# Fitting a nanobody to the helices of Csm2

The nanobody in this study covered a mostly helical patch of the CRISPR system Cms protein Csm2. Aromatic and other nonpolar side chains lay there among charged ones, beside a short loop with an accessible backbone.

Target sequence: MMNGRQEKFKKIKELKKLIDQHKGLEHINLKELLKPEGGFAKEIVREAGLTISQLRKIFAEFKAIYHKYNKNPDEAKYQMYKLYPLIQYQINRDVIEKEFGYLIFSILDSLDSNPTEQNFKRTMDFMEALVAYAKTKA

Starting nanobody: EVQLVESGGGLVQAGGSLGLSCSASGLTFSTNVNGWYRQAPGKQREFVARIGLFGKTEYADTVKGRFTISRDNAKNTVYLQMNSLKPEDTAVYYCSSQPIGGPPYWGQGTLVTVSS

This is the structural model for those sequences.
Amino acid sequence: MMNGRQEKFKKIKELKKLIDQHKGLEHINLKELLKPEGGFAKEIVREAGLTISQLRKIFAEFKAIYHKYNKNPDEAKYQMYKLYPLIQYQINRDVIEKEFGYLIFSILDSLDSNPTEQNFKRTMDFMEALVAYAKTKA
Amino acid sequence: EVQLVESGGGLVQAGGSLGLSCSASGLTFSTNVNGWYRQAPGKQREFVARIGLFGKTEYADTVKGRFTISRDNAKNTVYLQMNSLKPEDTAVYYCSSQPIGGPPYWGQGTLVTVSS
Repeated sequence: MMNGRQEKFKKIKELKKLIDQHKGLEHINLKELLKPEGGFAKEIVREAGLTISQLRKIFAEFKAIYHKYNKNPDEAKYQMYKLYPLIQYQINRDVIEKEFGYLIFSILDSLDSNPTEQNFKRTMDFMEALVAYAKTKA
Repeated sequence: EVQLVESGGGLVQAGGSLGLSCSASGLTFSTNVNGWYRQAPGKQREFVARIGLFGKTEYADTVKGRFTISRDNAKNTVYLQMNSLKPEDTAVYYCSSQPIGGPPYWGQGTLVTVSS
């Protein structure tokens, strides 16, 4: 069930491929990322069964990074790097689906190699949308 | 203000090696993404190598195994070691540096000519 190509995670895999190909979320149309019908954020919440409790720590980390990267780039860099073991730990404990965790790794990799203002902004927009759409389930 | 200066370019025979360096003033490379790009006559500028915020390296397929990017944060310097050079590596090589959340900065370029 978890092996190979499963239709269950179609949108997660599609977005991950786009992020890896384009080195971030900055080239993704904002409407396609955020819209309530067929958009990446809402469909990914559905596909991975994301809840507020699953997202709370991840969202807080990205929000803190977003608010400090201009003023404190060394601290933002350190905080971004610490997200990798945090996400891996959540995968290992089955707190989140591994496909969602791998999507987050792709976002982090894109910020590592392409830390543009637009890439940070789109990352934050995406995280906020995930939380917003997960709230309609809680 | 911000200056990026490439050095190490020159003429080299095919099969030879050449080391490029890029130094900066007004920027701190340890919190930047650093890269090398090149532009051959009549072609668009193309990606060669990149070293990310966390030190992860990435290379264009055409240079993998032959070129190595590295960064010395204490010297605020980025290097490109080019081995097994081919005539098609002939280009102006540009250093880039991008701060977190900021625009990329570019050097003036250094010419590398590989003779057969």

All structures and binding effects described here were computed, and none was measured in a laboratory. Residues are numbered sequentially along each chain, without an antibody numbering scheme.

All three of the nanobody's binding loops, CDR1, CDR2 and CDR3, touched the target. A script chose the mutations, and each mutant was built on and compared with the best design so far, called the template. Mutations always refer to the binder.

## The tips of CDR2 and CDR3

With Leu53Val + Ile100Thr, the binder was predicted to hold the target far less firmly. Leu53 in CDR2 had rested against target Asp112, with backbone hydrogen bonds to that residue and Lys77. Ile100 in CDR3 had nestled among the target's Tyr69, Pro73 and Phe120. Smaller side chains may have filled these sites poorly, but the mutant had no reliable binding position from which to read new contacts.

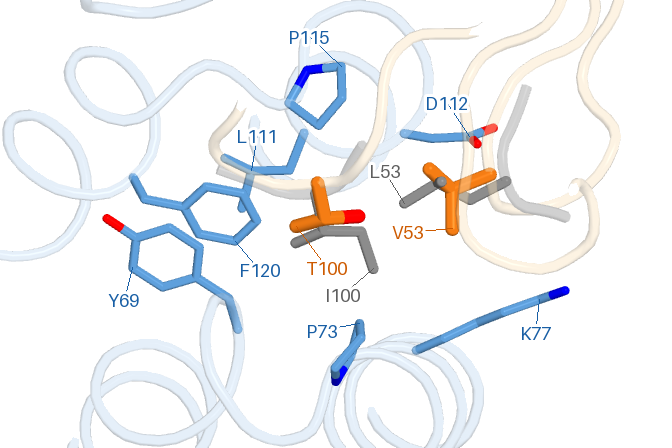
Leu53Val + Ile100Thr near target Tyr69, Pro73, Asp112 and Phe120, with old side chains in gray, new ones in orange and target residues in blue. In every panel, a dashed line is a polar contact in that particular model; the discussion ignores those that don't recur across predictions.

Relative to the template, Phe54Tyr + Gly101Gln was expected to bind far worse. The Phe54 ring had lain against target Lys77, Met80, Tyr81, Tyr84 and Asp112, while Gly101 had shared a backbone-to-backbone hydrogen bond with target Pro115. The mutant's placement was uncertain. An added hydroxyl, or a side chain where glycine had none, could have crowded these close approaches.

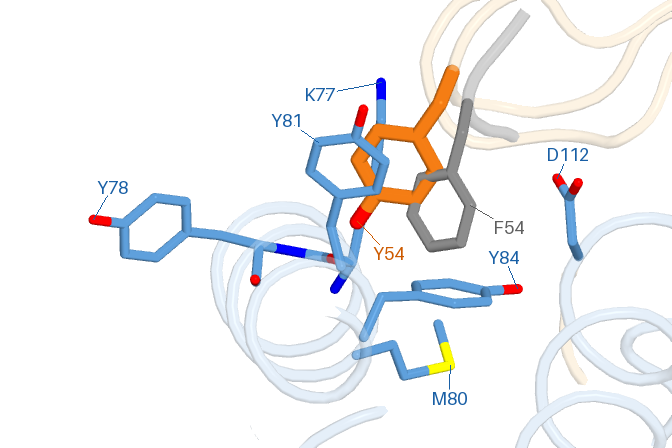
Phe54Tyr, overlaid on the template's pose, beside target Met80, Tyr81 and Tyr84.

Leu53Arg + Phe54Glu was predicted to reduce affinity sharply, and no convincing complex emerged. Both nonpolar side chains became charged. Glutamate is costly to strip of water and was probably a poor substitute for a ring lying against the target's methionine and tyrosines.

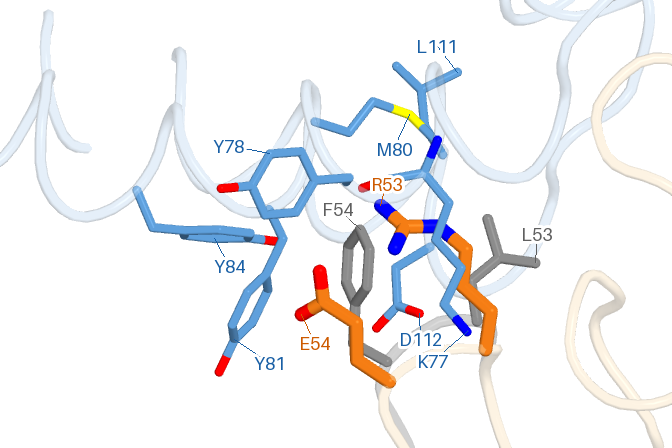
Leu53Arg + Phe54Glu, overlaid on the template's pose, with target Lys77, Met80, Tyr81 and Asp112.

Modeling suggested that Leu53Asp + Phe54Trp greatly loosened binding, leaving the new contacts unresolved. Aspartate would have brought a negative charge beside target Asp112, and tryptophan, though aromatic, may have been too bulky for the phenylalanine's site.

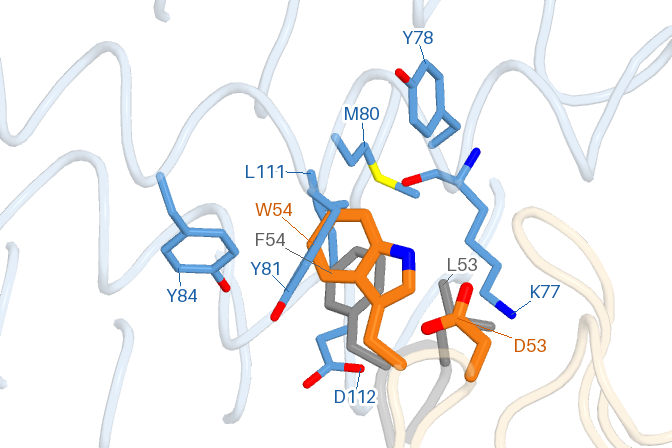
Leu53Asp + Phe54Trp, placed in the template's pose, near target Tyr81, Tyr84 and Asp112.

The Leu53Ile + Gly101Leu mutant was computed to bind much less tightly than the template and could not be placed with confidence. Isoleucine only moves leucine's branch closer to the backbone, but that might have disturbed the hydrogen bonds to target Asp112. Alternatively, Leu101 might have pushed CDR3 away from target Pro115.

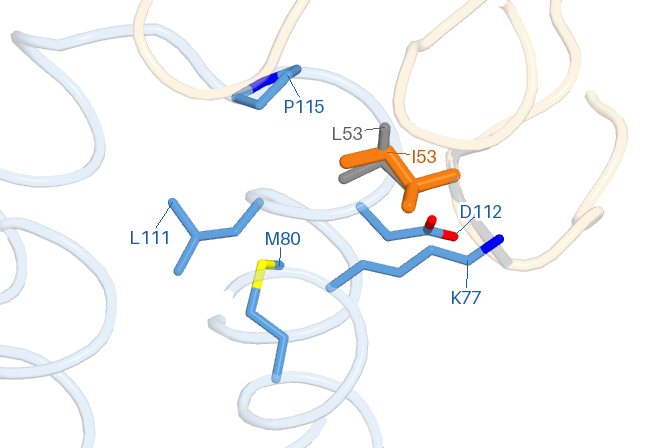
Leu53Ile among target Lys77, Leu111, Asp112 and Pro115.

## CDR1 and the base of CDR2

Ser30Asn + Arg50Thr left the binder's predicted grip about the same, so the starting design remained the template. Asn30 kept serine's backbone hydrogen bond to target Lys77 and added a hydrogen bond to Asp74. Arg50 had leaned on target Ser113, close to the like charge of Lys23, whereas Thr50 made no lasting contact. The new bond and the relief from repulsion may have offset the lost packing, or each may have mattered little.

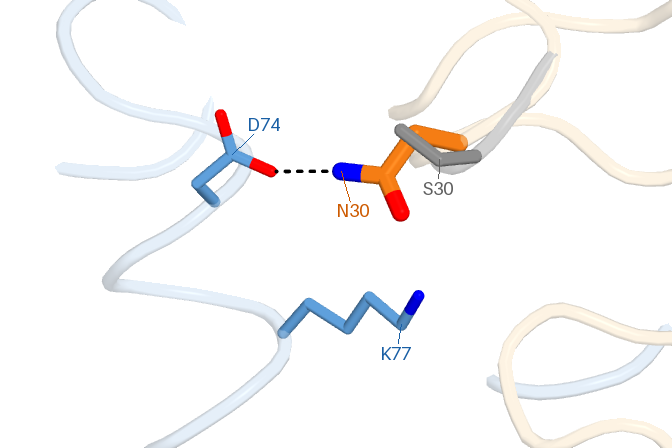
Ser30Asn beside target Asp74 and Lys77.

## The target's aromatic patches

With Phe54Gln + Gly102Asn, the modeled binder held the target far more weakly, in no well-defined orientation. Gly102 had only grazed target Pro115, so losing the Phe54 ring from target Met80, Tyr81 and Tyr84 seems the likelier cause, although glycine can also matter for loop shape.

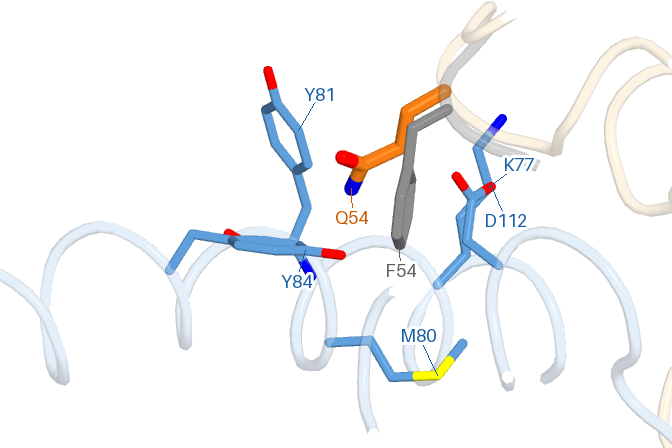
Phe54Gln, superimposed on the template's pose, facing target Met80, Tyr81 and Tyr84.

Against the template, Ile100Thr + Gly101Ser was expected to bind much worse, and its contacts could not be trusted. Threonine offered less reach toward target Tyr69, Pro73 and Phe120. Serine may have restricted the backbone shape that let Gly101 bond to target Pro115.

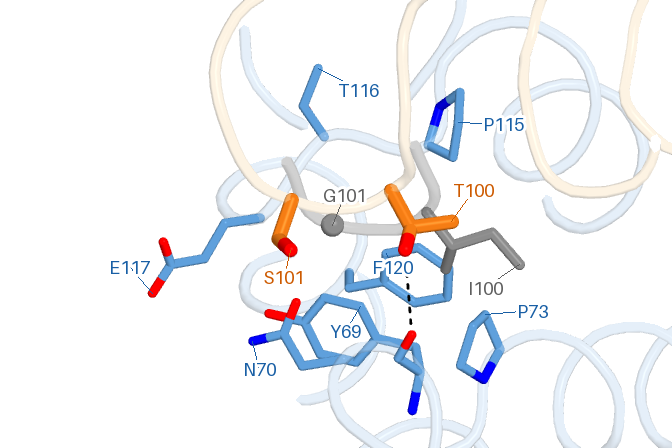
Ile100Thr + Gly101Ser near target Tyr69, Pro73, Pro115 and Phe120.

Arg50Lys + Ile100Gln was predicted to enhance affinity, and this mutant became the template. Gln100 kept isoleucine's contacts with target Tyr69, Pro73 and Phe120, reached Pro115, and hydrogen-bonded to the backbone of Pro73. Glutamine can do both jobs because it carries an amide on a nonpolar stem. Lys50 formed a hydrogen bond to the backbone of target Ser113, and the binder's Leu53 gained packing against target Pro115. Either mutation, or both, could have supplied the gain.

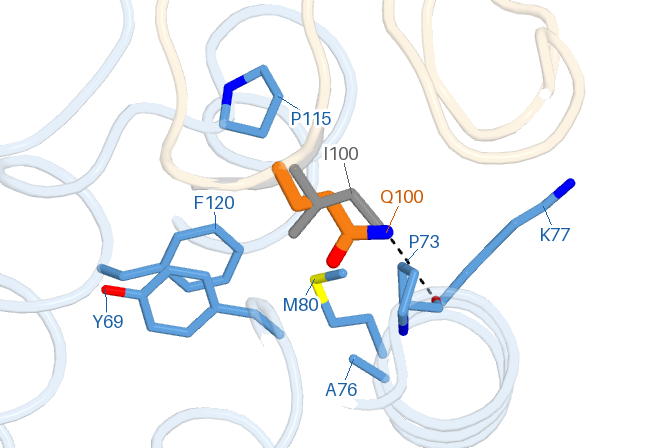
Ile100Gln among target Tyr69, Pro73, Pro115 and Phe120.

The calculations suggested that Thr31Ile + Phe54His loosened binding drastically versus the new template, with no dependable arrangement of the partners. Thr31 had touched target Pro73 and Asp74, where isoleucine would add nonpolar bulk beside a charge. Histidine kept a ring at position 54, but perhaps one too small and polar for the site.

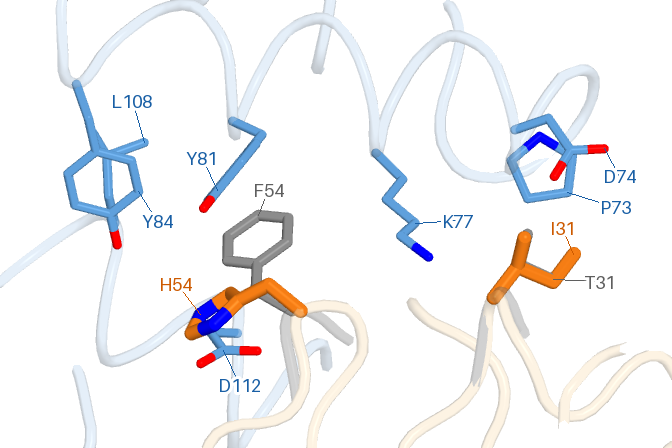
Thr31Ile + Phe54His, overlaid on the template's pose, with target Pro73, Asp74, Tyr81 and Tyr84.

## Along the target from Asp112 to Pro115

The Glu58Asp + Gly101Ser mutant was computed to bind far less tightly than the template. Its position was unclear, but the shorter aspartate may have strained the salt bridge that Glu58 made with target Lys23. Gly101Ser, present in an earlier loss, again put the bond to target Pro115 at risk.

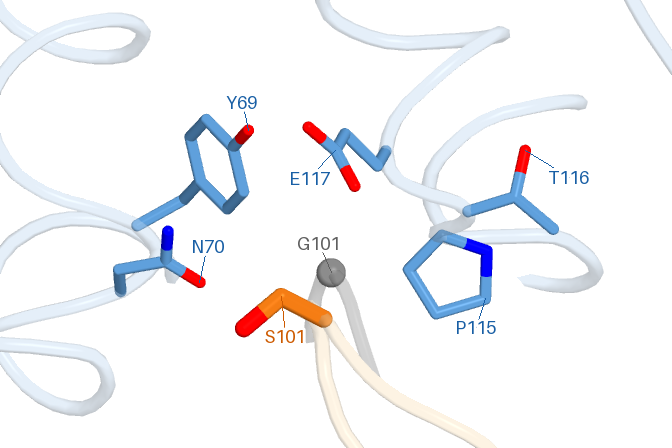
Gly101Ser, placed in the template's pose, beside target Pro115, Thr116 and Glu117.

Lys50Gln + Glu58Tyr rendered the nanobody a stronger predicted binder, and both mutations were carried forward. Tyr58 gave up the salt bridge to target Lys23 for a hydrogen bond to Asp112 and packing against Ser113. Gln50 lost lysine's hydrogen bond and only brushed target Lys23 and Ser113. The contacts point toward the tyrosine's ring and hydroxyl, though neither mutation was tried alone.

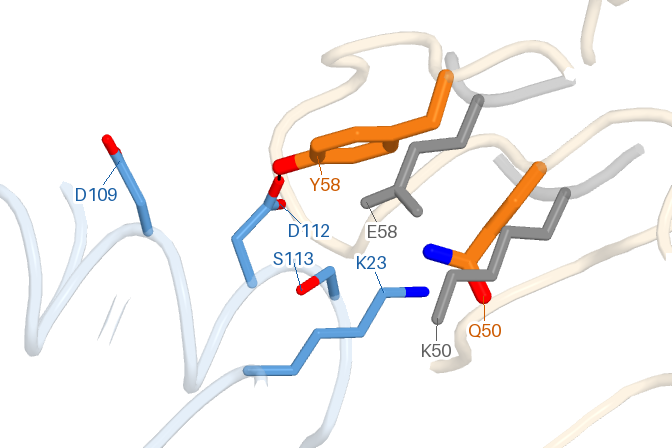
Lys50Gln + Glu58Tyr near target Lys23, Asp112 and Ser113.

With Thr31Arg + Gly101Lys, the binder was predicted to hold on much less firmly. Arginine might have been attracted to target Asp74, which Thr31 had touched, but no credible complex supported that pairing. Replacing the glycine beside target Pro115 was again a plausible cause.

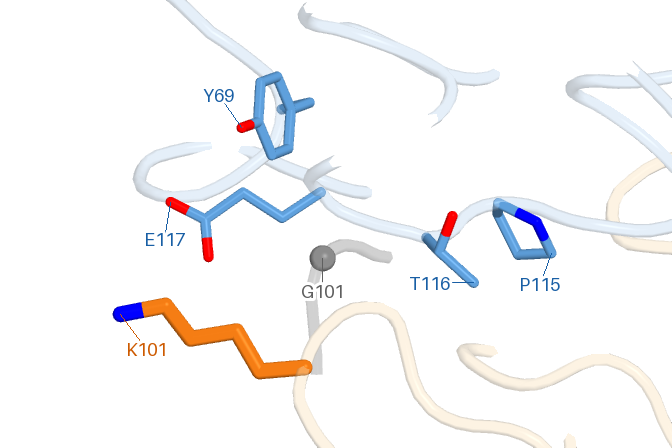
Gly101Lys near target Tyr69, Pro115 and Glu117.

Relative to the template, Leu53Phe + Gln100Lys was expected to bind far worse, and its fit remained undetermined. Phenylalanine may have overfilled leucine's space against target Asp112 and Pro115. Lysine would have put a charge where neutral Gln100 lay against target Tyr69, Pro73 and Pro115.

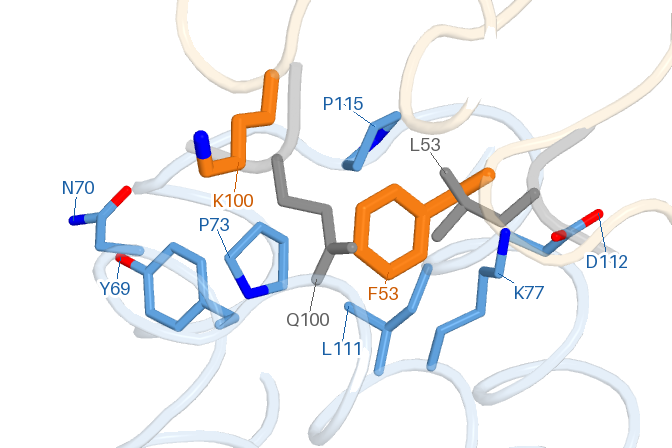
Leu53Phe + Gln100Lys with target Tyr69, Pro73, Asp112 and Pro115.

Gln50Lys + Lys56Tyr was predicted to raise affinity and became the template. The restored Lys50 packed against target Ser113 and regained the hydrogen bond to its backbone. Lys56, originally salt-bridged to target Asp109, had by now only fleeting contact with Asp109 and Asp112. Tyr56 settled against target Asp112, perhaps offering a steadier surface than flexible lysine.

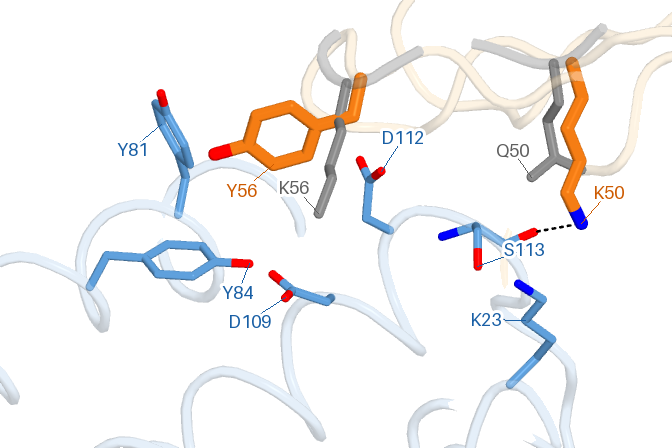
Gln50Lys + Lys56Tyr near target Asp109, Asp112 and Ser113.

## The whole interface

That last mutant was the best design overall, with far better predicted binding than the start. It carried Arg50Lys + Lys56Tyr + Glu58Tyr + Ile100Gln.

Final nanobody: EVQLVESGGGLVQAGGSLGLSCSASGLTFSTNVNGWYRQAPGKQREFVAKIGLFGYTYYADTVKGRFTISRDNAKNTVYLQMNSLKPEDTAVYYCSSQPQGGPPYWGQGTLVTVSS

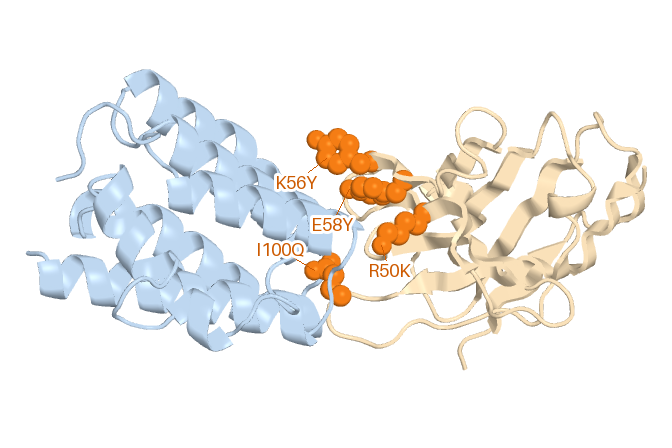
The final complex, with the target in pale blue, the binder in pale orange and the side chains that differ from the start as orange spheres.

The predictions favor a binder that keeps Leu53 against target Asp112, Phe54 against Met80, Tyr81 and Tyr84, and Gly101 close to the backbone of Pro115. Every large loss changed at least one of these binder residues, and no mutant that changed one escaped. Because mutations came in pairs, their individual importance remains an inference, but even conservative replacements look best avoided.

Around that core, the predictions favor side chains that can both pack and hydrogen-bond: glutamine at position 100 beside target Pro73, and lysine at 50 beside target Ser113. They also favor tyrosines at 56 and 58, taken together, over the original charged pair, with the rings covering target Asp112 and Ser113.